Student: The target is a thioredoxin family protein from an Acidobacteriota bacterium: MRTGVFVLLVLCLSTASNASAQVPAAKAGATKQARPAIFDPTRDAAKDLQEATAEAARTGRRVLVDVGGNWCGWCHEMERFIEAHPDLKALRDKHYVTVKVNYSPENENTAVLSRFPKIKGYPHLFVLDKDGSLLHSQDTVLLEDGKSSYVLEKFKEFLIQWSAPGQAAEASRR

The starting minibinder is: LREKFEKAIEEMRTFKDHPEMRDRIRRLLKLMMRVRQSEFIDLFQEAIHIPSQNEELKEIWKEAEAEVNAGDTSDDED

Structure prediction before any mutation:
């Protein structure tokens, strides 16, 4: 009968953890989870900034422009850091309308970004007033901990310093 | 890392059918995407505006980006 042939096929599955599985197992063993997109290369950054400044004017906030791309490891770390610190996220959202502006070969957003100071590294942060005027260019290296992440108090201090004037006066009473 | 990237770009410009240079550029881009890129990304930006090589460099960029987004950092180059 045919039952003896099928027993031999089972033995071919016993190699799940040997060295020869290293080539296909690097794909099969899955080393890390895919990281989610944080920028959208298809968005019109000029339109997004126009809408953000209108919202900032309505709510007494400023605009925080976050420039980077899905390729950018430090951009993903900054997103993780803000999400890991709910007090920082709440401070940001209280004082700023945040706009993510894509930079990649697919969409360099040259028409928008050429109007700002030169970016030396990503992510980069700009602070706009509610009328769209540039108030500050923040090199995010200055917010880093000198290792692989950010310093919470430096990030908070930056957000407070560049918030709208009434909010800055309120922050100074703390 | 900057010097290695400059050399790889120049070699690819000089030797158009040099697959080892293509692979080296891909690995260097993956490393650049992991570290602070201020000094290195401007070299890539200049290179992709050179018509003779811009489409291949953009393809290499897409490959590197897809790999880092999938969590593949095994090709680190020092």
């Amino acid at each position: 009968m045919r039952t003896g042939v099928f027993v031999l096929l089972v033995l071919c599955l016993s190699t799940a953890s040997n060295a020869s599985a290293q080539v296909p197992a690097a794909k099969a063993g899955a080393t890390k989870q895919a990281r989610p997109a944080i920028f959208d290369p298809t968005r019109d950054a000029a339109k997004d900034l126009q809408e953000a400044t209108a919202e900032a004017a309505r709510t007494g906030r400023r605009v925080l422009v976050d420039v980077g791309g899905n390729w950018c490891g430090w951009c993903h770390e900054m997103e993780r850091f803000i999400e890991a610190h709910p007090d920082l996220k709440a401070l940001r959202d209280k004082h700023y309308v945040t706009v993510k502006v894509n930079y990649s070969p697919e969409n360099e957003n040259t028409a928008v970004l050429s109007r700002f100071p030169k970016i030396k590294g990503y992510p980069h942060l700009f602070v706009l007033d509610k009328d769209g005027s540039l108030l500050h260019s923040q090199d995010t290296v200055l917010l880093e901990d000198g290792k692989s992440s950010y310093v919470l108090e430096k990030f908070k201090e930056f957000l407070i310093q560049w918030s709208a004037p009434g909010q800055a006066a309120e922050a100074s009473r703390r | 890392l900057r010097e290695k990237f400059e050399k790889a770009i120049e070699e690819m410009r000089t030797f158009k059918d040099h697959p080892e240079m293509r692979d080296r550029i891909r690995r260097l881009l993956k490393l650049m995407m992991r570290v602070r890129q201020s000094e290195f990304i401007d070299l890539f930006q200049e290179a992709i505006h050179i018509p003779s090589q811009n489409e291949e460099l953009k393809e290499i960029w897409k490959e590197a980006e897809a790999e880092v987004n999938a969590g593949d950092t095994s090709d680190d180059e020092d």

Tutor: All structures and outcomes here are computed, so each verdict reflects a modelled interface and not a laboratory measurement.

Student: What does p.Gly71Arg do to the binder?

Tutor: It is predicted to bind far more weakly. Binder Gly71, in helix 4, grazes target Lys32, and arginine only grazes target Gln33. Two hydrogen bonds appear elsewhere, while the backbone bond from binder Met33 to target Gly73 disappears. These contacts hardly explain so large a drop. The starting sequence remains the working design until a variant outperforms it.

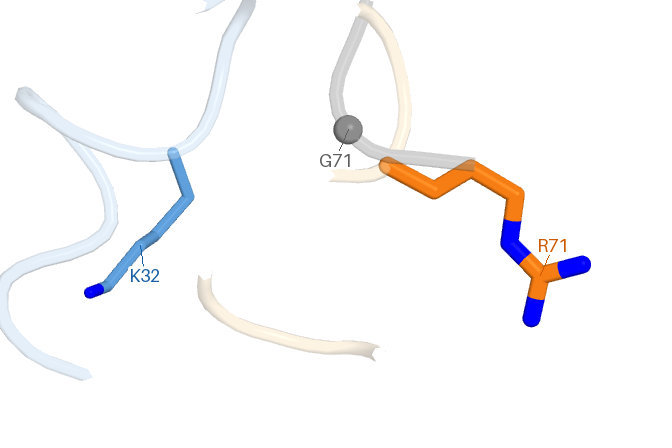
Binder p.Gly71Arg near target Lys32, with the old side chain gray, the new one orange and target residues blue. Dashes in these pictures mark polar contacts in a single prediction; the description keeps to bonds found in a majority of the models.

Student: What about p.Met33Ile with p.Trp61Ile?

Tutor: Predicted binding is greatly reduced, and the binder has no reliable placement. Met33 in helix 2 and Trp61 in helix 4 both lay against target Trp71, with Trp61 also reaching target Pro105. Shorter, branched isoleucines may cover that surface poorly, though either substitution could be responsible.

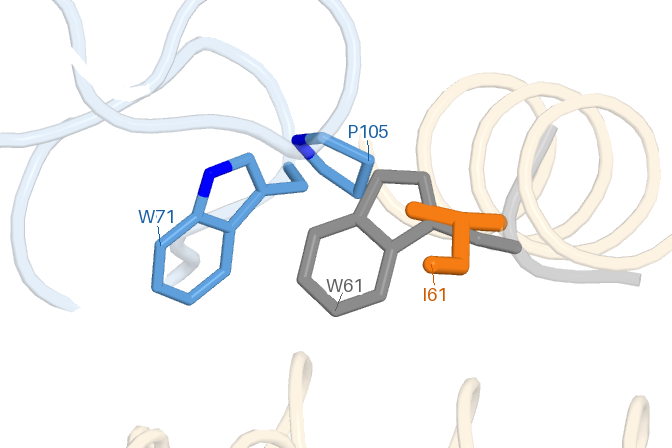
Binder p.Trp61Ile, laid onto the earlier pose, with target Trp71 and Pro105.

Student: And p.Glu65Met?

Tutor: The variant is far inferior by the score, with no dependable pose. Binder Glu65, in helix 4, touched target Trp71 and sat near the like charge of target Glu106. Methionine removes that possible repulsion, but the result suggests glutamate supplies something more valuable, perhaps hydrogen bonding.

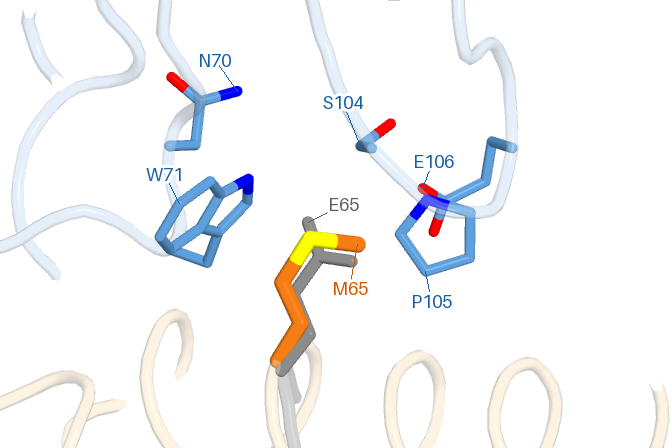
Binder p.Glu65Met among target Asn70, Trp71, Pro105 and Glu106.

Student: How does p.His49Ala with p.Ala70Gln fare?

Tutor: It underperforms in silico. Binder His49, in helix 3, hydrogen-bonded to target Glu108, which alanine's side chain cannot do. In helix 4, Ala70 brushed target Lys32 and Ala34, and glutamine brushes only Ala34. The missing bond is a plausible cause, but it is not isolated.

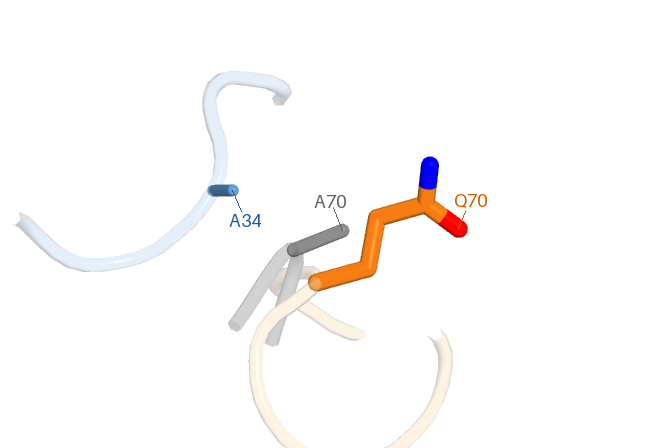
Binder p.Ala70Gln beside target Ala34.

Student: What happens with p.Trp61Tyr and p.Val68Gln?

Tutor: The variant is predicted to bind much worse, and its placement is uncertain. Tyrosine is aromatic but offers target Trp71 and Pro105 less surface than tryptophan did. Binder Val68, also in helix 4, only skimmed target Arg35 and Trp71. That makes position 61 the likelier cause, without clearing the glutamine.

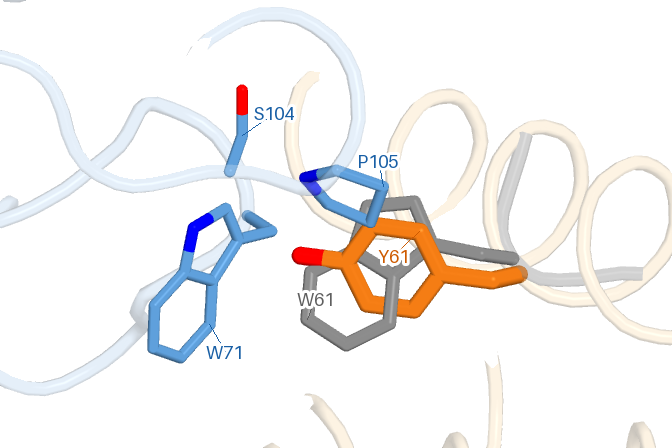
Binder p.Trp61Tyr, laid onto the earlier pose, with target Trp71, Ser104 and Pro105.

Student: And p.Trp61Leu with p.Val68Asp?

Tutor: Predicted binding falls steeply, again without a trustworthy pose. Leucine lacks the broad ring that met target Trp71 and Pro105, and aspartate is a poor helix former. Every Trp61 replacement fits a need for that ring, although each comes with a second substitution.

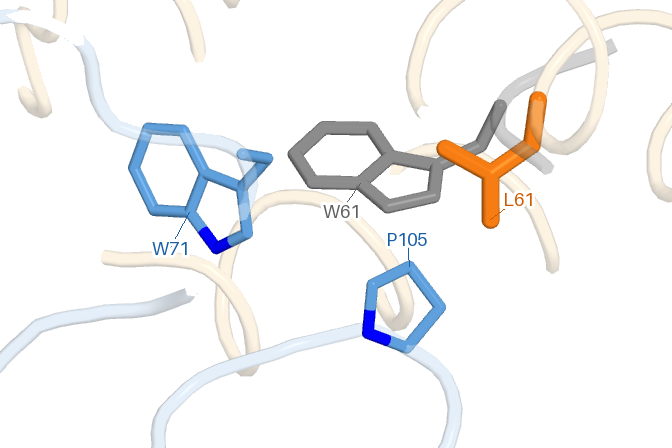
Binder p.Trp61Leu, laid onto the earlier pose, with target Trp71 and Pro105.

Student: What does p.Arg36Tyr do?

Tutor: It underperforms badly in silico, leaving no credible arrangement of the complex. Binder Arg36 sits in the loop between helices 2 and 3, where it rested against target Val141. A stiff, neutral ring may suit this spot less than a flexible, positive side chain.

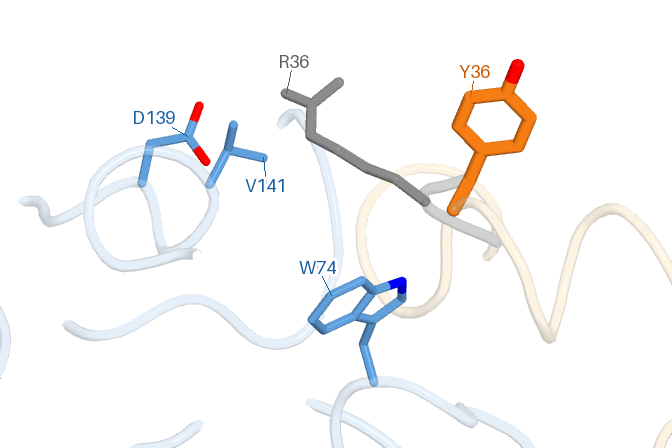
Binder p.Arg36Tyr, laid onto the earlier pose, with target Trp74, Asp139 and Val141.

Student: How about p.Arg34Phe with p.Val35Ile?

Tutor: The pair is inferior by the score. Binder Arg34, ending helix 2, and Val35, in the loop, each lightly touched target Trp74. Phenylalanine does no more, and isoleucine loses the contact. Binder Arg36 gains target Trp71 and Tyr122, but Met33 loses its backbone bond to target Gly73. The added hydrophobic bulk apparently finds little to grip.

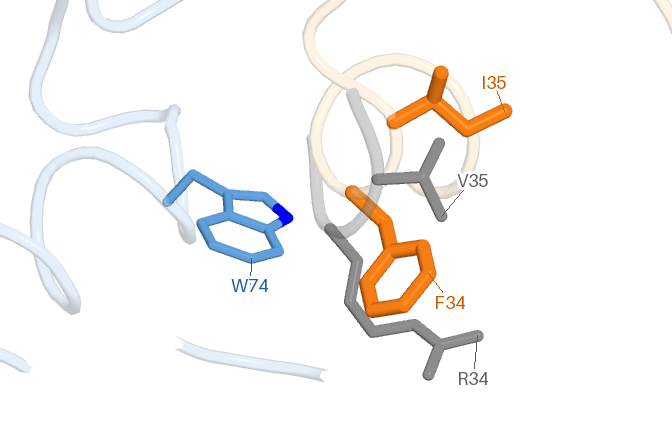
Binder p.Arg34Phe and p.Val35Ile near target Trp74.

Student: What comes of p.Ala8Leu with p.Val35Ala?

Tutor: This variant is predicted to bind far more tightly and becomes the working design. Position 8, in helix 1, has no lasting target contact before or after, and Ala35 gives up valine's light touch on target Trp74.

The pose shifts, however. Binder Met32 now meets target Trp71, and binder Gln37 lies against target Tyr122 and hydrogen-bonds to its backbone. The bonds from binder Met33 to target Gly73 and binder Ser38 to target Lys120 are lost. The benefit seems indirect, perhaps through helix packing or a reseated loop, and neither substitution can take sole credit.

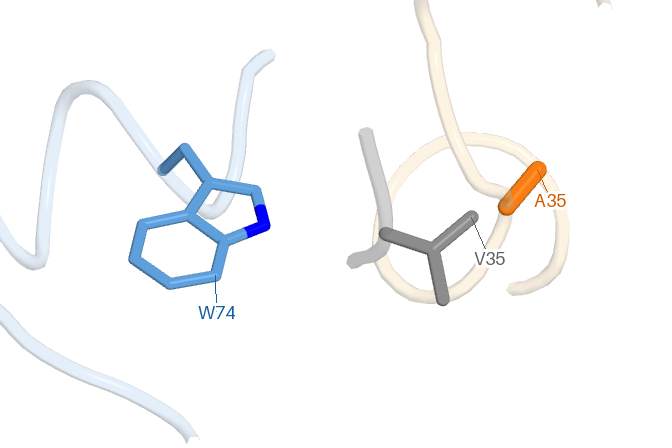
Binder p.Val35Ala near target Trp74.

Student: On that design, what does p.Glu65Asp do?

Tutor: Predicted binding is reduced. Binder Glu65 now touches target Asn70 and Trp71 and hydrogen-bonds to the Trp71 backbone. Aspartate, one carbon shorter, loses all this yet stays near negative target Glu106, and a new salt bridge from binder Arg36 to target Glu144 does not compensate. Together with the methionine result, this suggests that both reach and a polar tip matter.

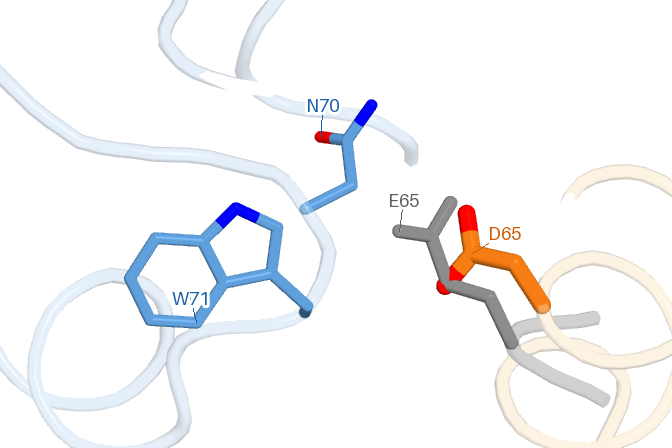
Binder p.Glu65Asp beside target Asn70 and Trp71.

Student: And p.Asn69Asp?

Tutor: It is predicted to bind worse. Binder Asn69, in helix 4, lay against target Arg35, bonded to it backbone to backbone, and hydrogen-bonded to the backbone of target Asn70. Aspartate trades these for a salt bridge with Arg35. Unlike an amide, its carboxylate cannot donate a hydrogen bond, which may cost more than the charge pair returns.

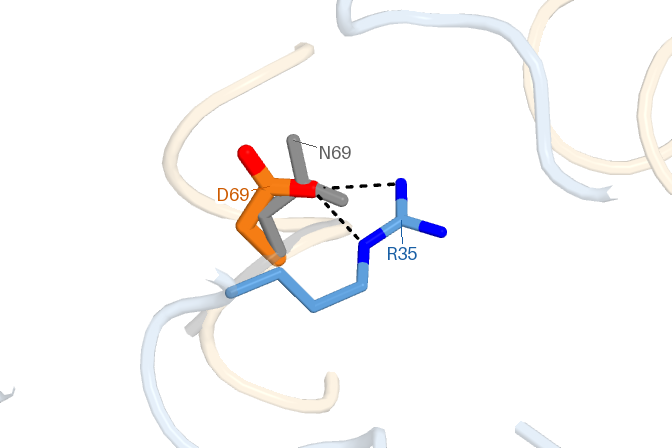
Binder p.Asn69Asp with target Arg35, the old binder laid onto the new pose.

Student: What about p.Leu29Tyr?

Tutor: Predicted binding is essentially unchanged, so Leu29 stays. In binder helix 2, leucine just reached target Trp71, whereas tyrosine lies against it and hydrogen-bonds to the Asn70 and Trp71 backbones. Binder Met33 gains contacts too, but Glu65 loses its bond to target Trp71 and Gln37 its bond to target Tyr122. The gains and losses appear to cancel.

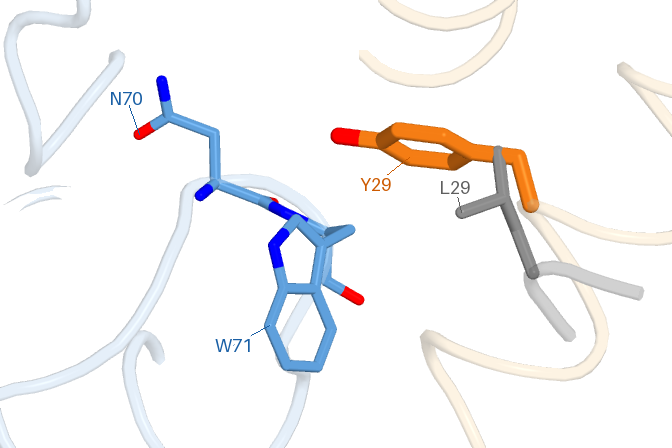
Binder p.Leu29Tyr with target Asn70 and Trp71.

Student: How do p.Met32Gln and p.Ile48Tyr fare together?

Tutor: They perform about level with the working design in silico and are not kept. Glutamine, in helix 2, loses methionine's contact with target Trp71. In helix 3, tyrosine touches the same target residues as isoleucine did: Trp71, Tyr103, Ser104 and Pro105. That site seems to accommodate a ring, though the two substitutions could offset each other.

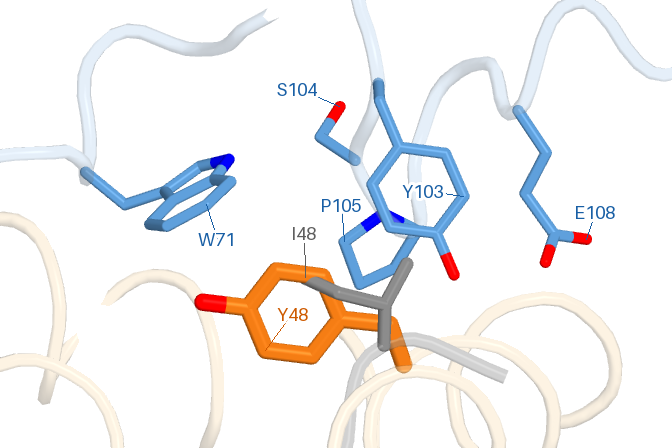
Binder p.Ile48Tyr among target Trp71, Tyr103, Ser104, Pro105 and Glu108.

Student: And p.Ile41Leu with p.Glu65Ala?

Tutor: The variant is predicted to bind much more weakly. Leucine, in helix 3, retains isoleucine's contacts with target Lys120 and Tyr122. Alanine still touches target Trp71 but loses the hydrogen bond and the contact with target Asn70. Binder Met32 and Gln37 also let go of target Trp71 and Tyr122, respectively. The earlier Glu65 variants point toward the alanine, but leucine may contribute.

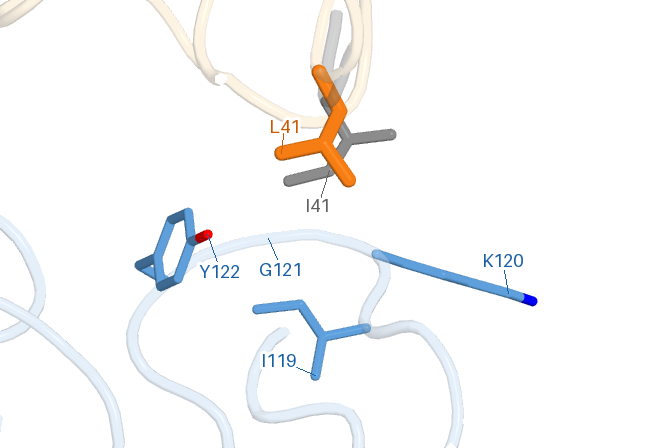
Binder p.Ile41Leu beside target Ile119, Lys120, Gly121 and Tyr122.

Student: What does p.Gln37Tyr do?

Tutor: It is markedly inferior by the score, and the binder adopts a different pose. Gln37, in the binder loop, nestled against target Gly121 and Tyr122 and hydrogen-bonded to the Tyr122 backbone. Tyrosine merely skims target Lys120. The ring probably cannot fit where the slender amide did.

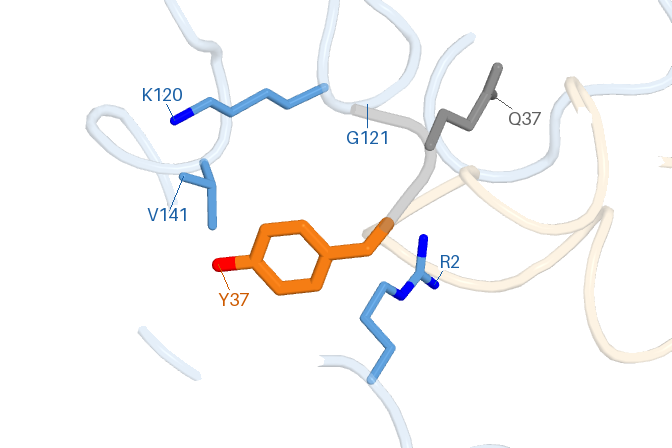
Binder p.Gln37Tyr with target Lys120, Gly121 and Val141, the old binder laid onto the new pose.

Student: What about p.Lys58Glu?

Tutor: Predicted binding is sharply reduced, and no convincing pose emerges. Binder Lys58, in helix 4, lay along target Pro105 and Glu106. Reversing its charge would put a carboxylate beside an acidic loop, so repulsion is a reasonable inference.

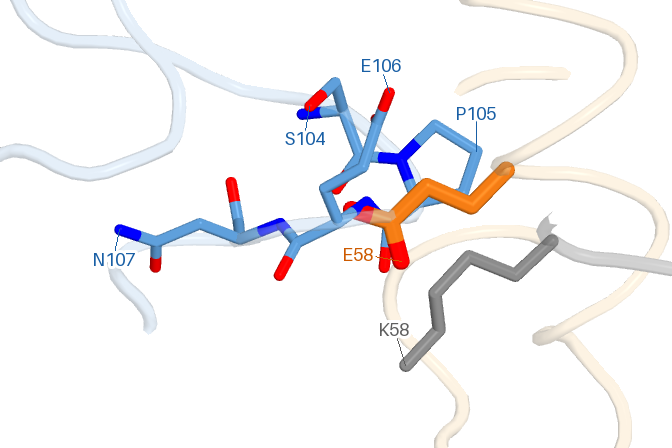
Binder p.Lys58Glu, laid onto the earlier pose, with target Pro105, Glu106 and Asn107.

Student: And p.Pro51Ala?

Tutor: It is superior by the score and becomes the working design. Both residues touch target Pro105, but the pose shifts. Binder Phe44 gains target Tyr122, Ile48 reaches target Glu108, and Arg36 forms a salt bridge with target Glu144. Meanwhile binder Met32 leaves target Trp71 and Gln37 leaves target Tyr122. Alanine restores a backbone hydrogen-bond donor that proline lacks, which may let helix 3 settle better.

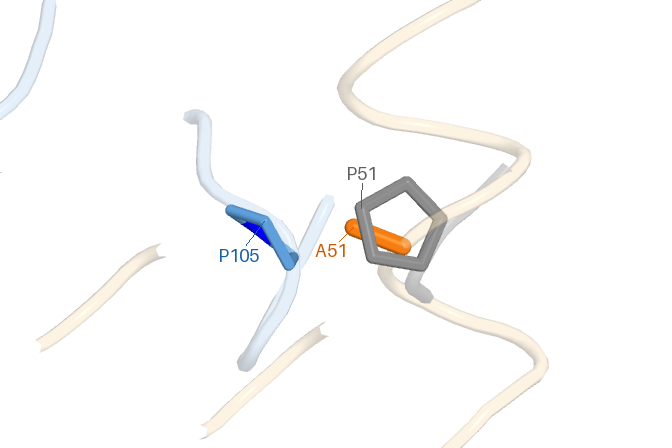
Binder p.Pro51Ala with target Pro105, the old binder laid onto the new pose.

Student: What follows from p.Val68Leu with p.Thr73Asp?

Tutor: The pair underperforms in silico. Both sit in binder helix 4. Neither valine nor leucine holds a target contact here, and aspartate loses threonine's faint contact with target Lys32 and Gln33. The pose shifts and binder Asn69 no longer rests against target Arg35, but the contacts do not reveal which substitution is responsible.

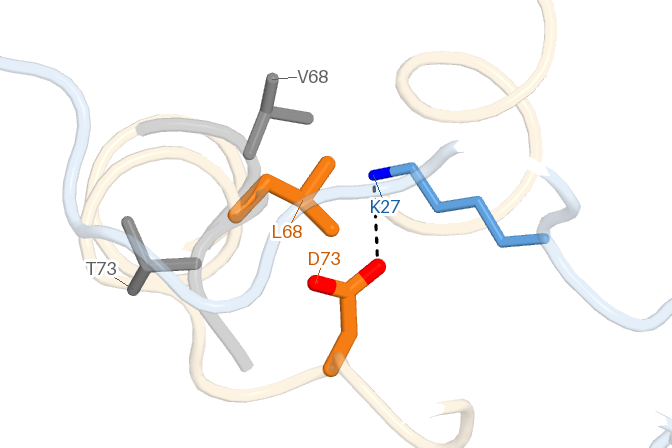
Binder p.Val68Leu and p.Thr73Asp with target Lys27, the old binder laid onto the new pose.

Student: Which design is best overall?

Tutor: The one carrying p.Ala8Leu, p.Val35Ala and p.Pro51Ala. It is predicted to bind far better than the start, with a confidently modelled interface: LREKFEKLIEEMRTFKDHPEMRDRIRRLLKLMMRARQSEFIDLFQEAIHIASQNEELKEIWKEAEAEVNAGDTSDDED

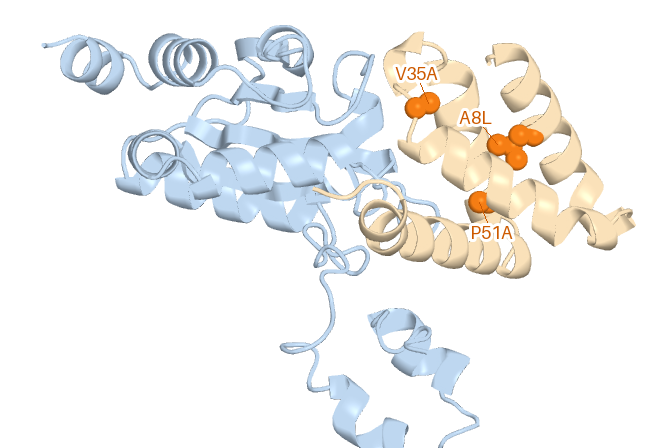
The final complex, target pale blue and binder pale orange, with side chains that differ from the start as orange spheres.

Student: What does this target want from a binder?

Tutor: The predictions favor broad hydrophobic cover over target Trp71, Pro105 and Tyr122, supplied by binder Met33, Ile41, Phe44, Ile48 and Trp61. Around that core, they favor polar side chains of the right reach: binder Glu65 at the backbone of target Trp71, Asn69 at target Arg35 and Asn70, and His49 and Ser52 at target Glu108. Positive binder residues suit the acidic edges, with Arg36 at target Glu144 and Lys58 near target Glu106.

They also favor alanine over proline at binder position 51, and Leu8 with Ala35 as a pair, apparently for how the binder sits. They disfavor tyrosine at binder positions 36 and 37, acids at 58 and 69, arginine at 71, the tested replacements of Glu65, and probably smaller residues at 61. A new contact is not necessarily a predicted gain, since it can displace an existing one.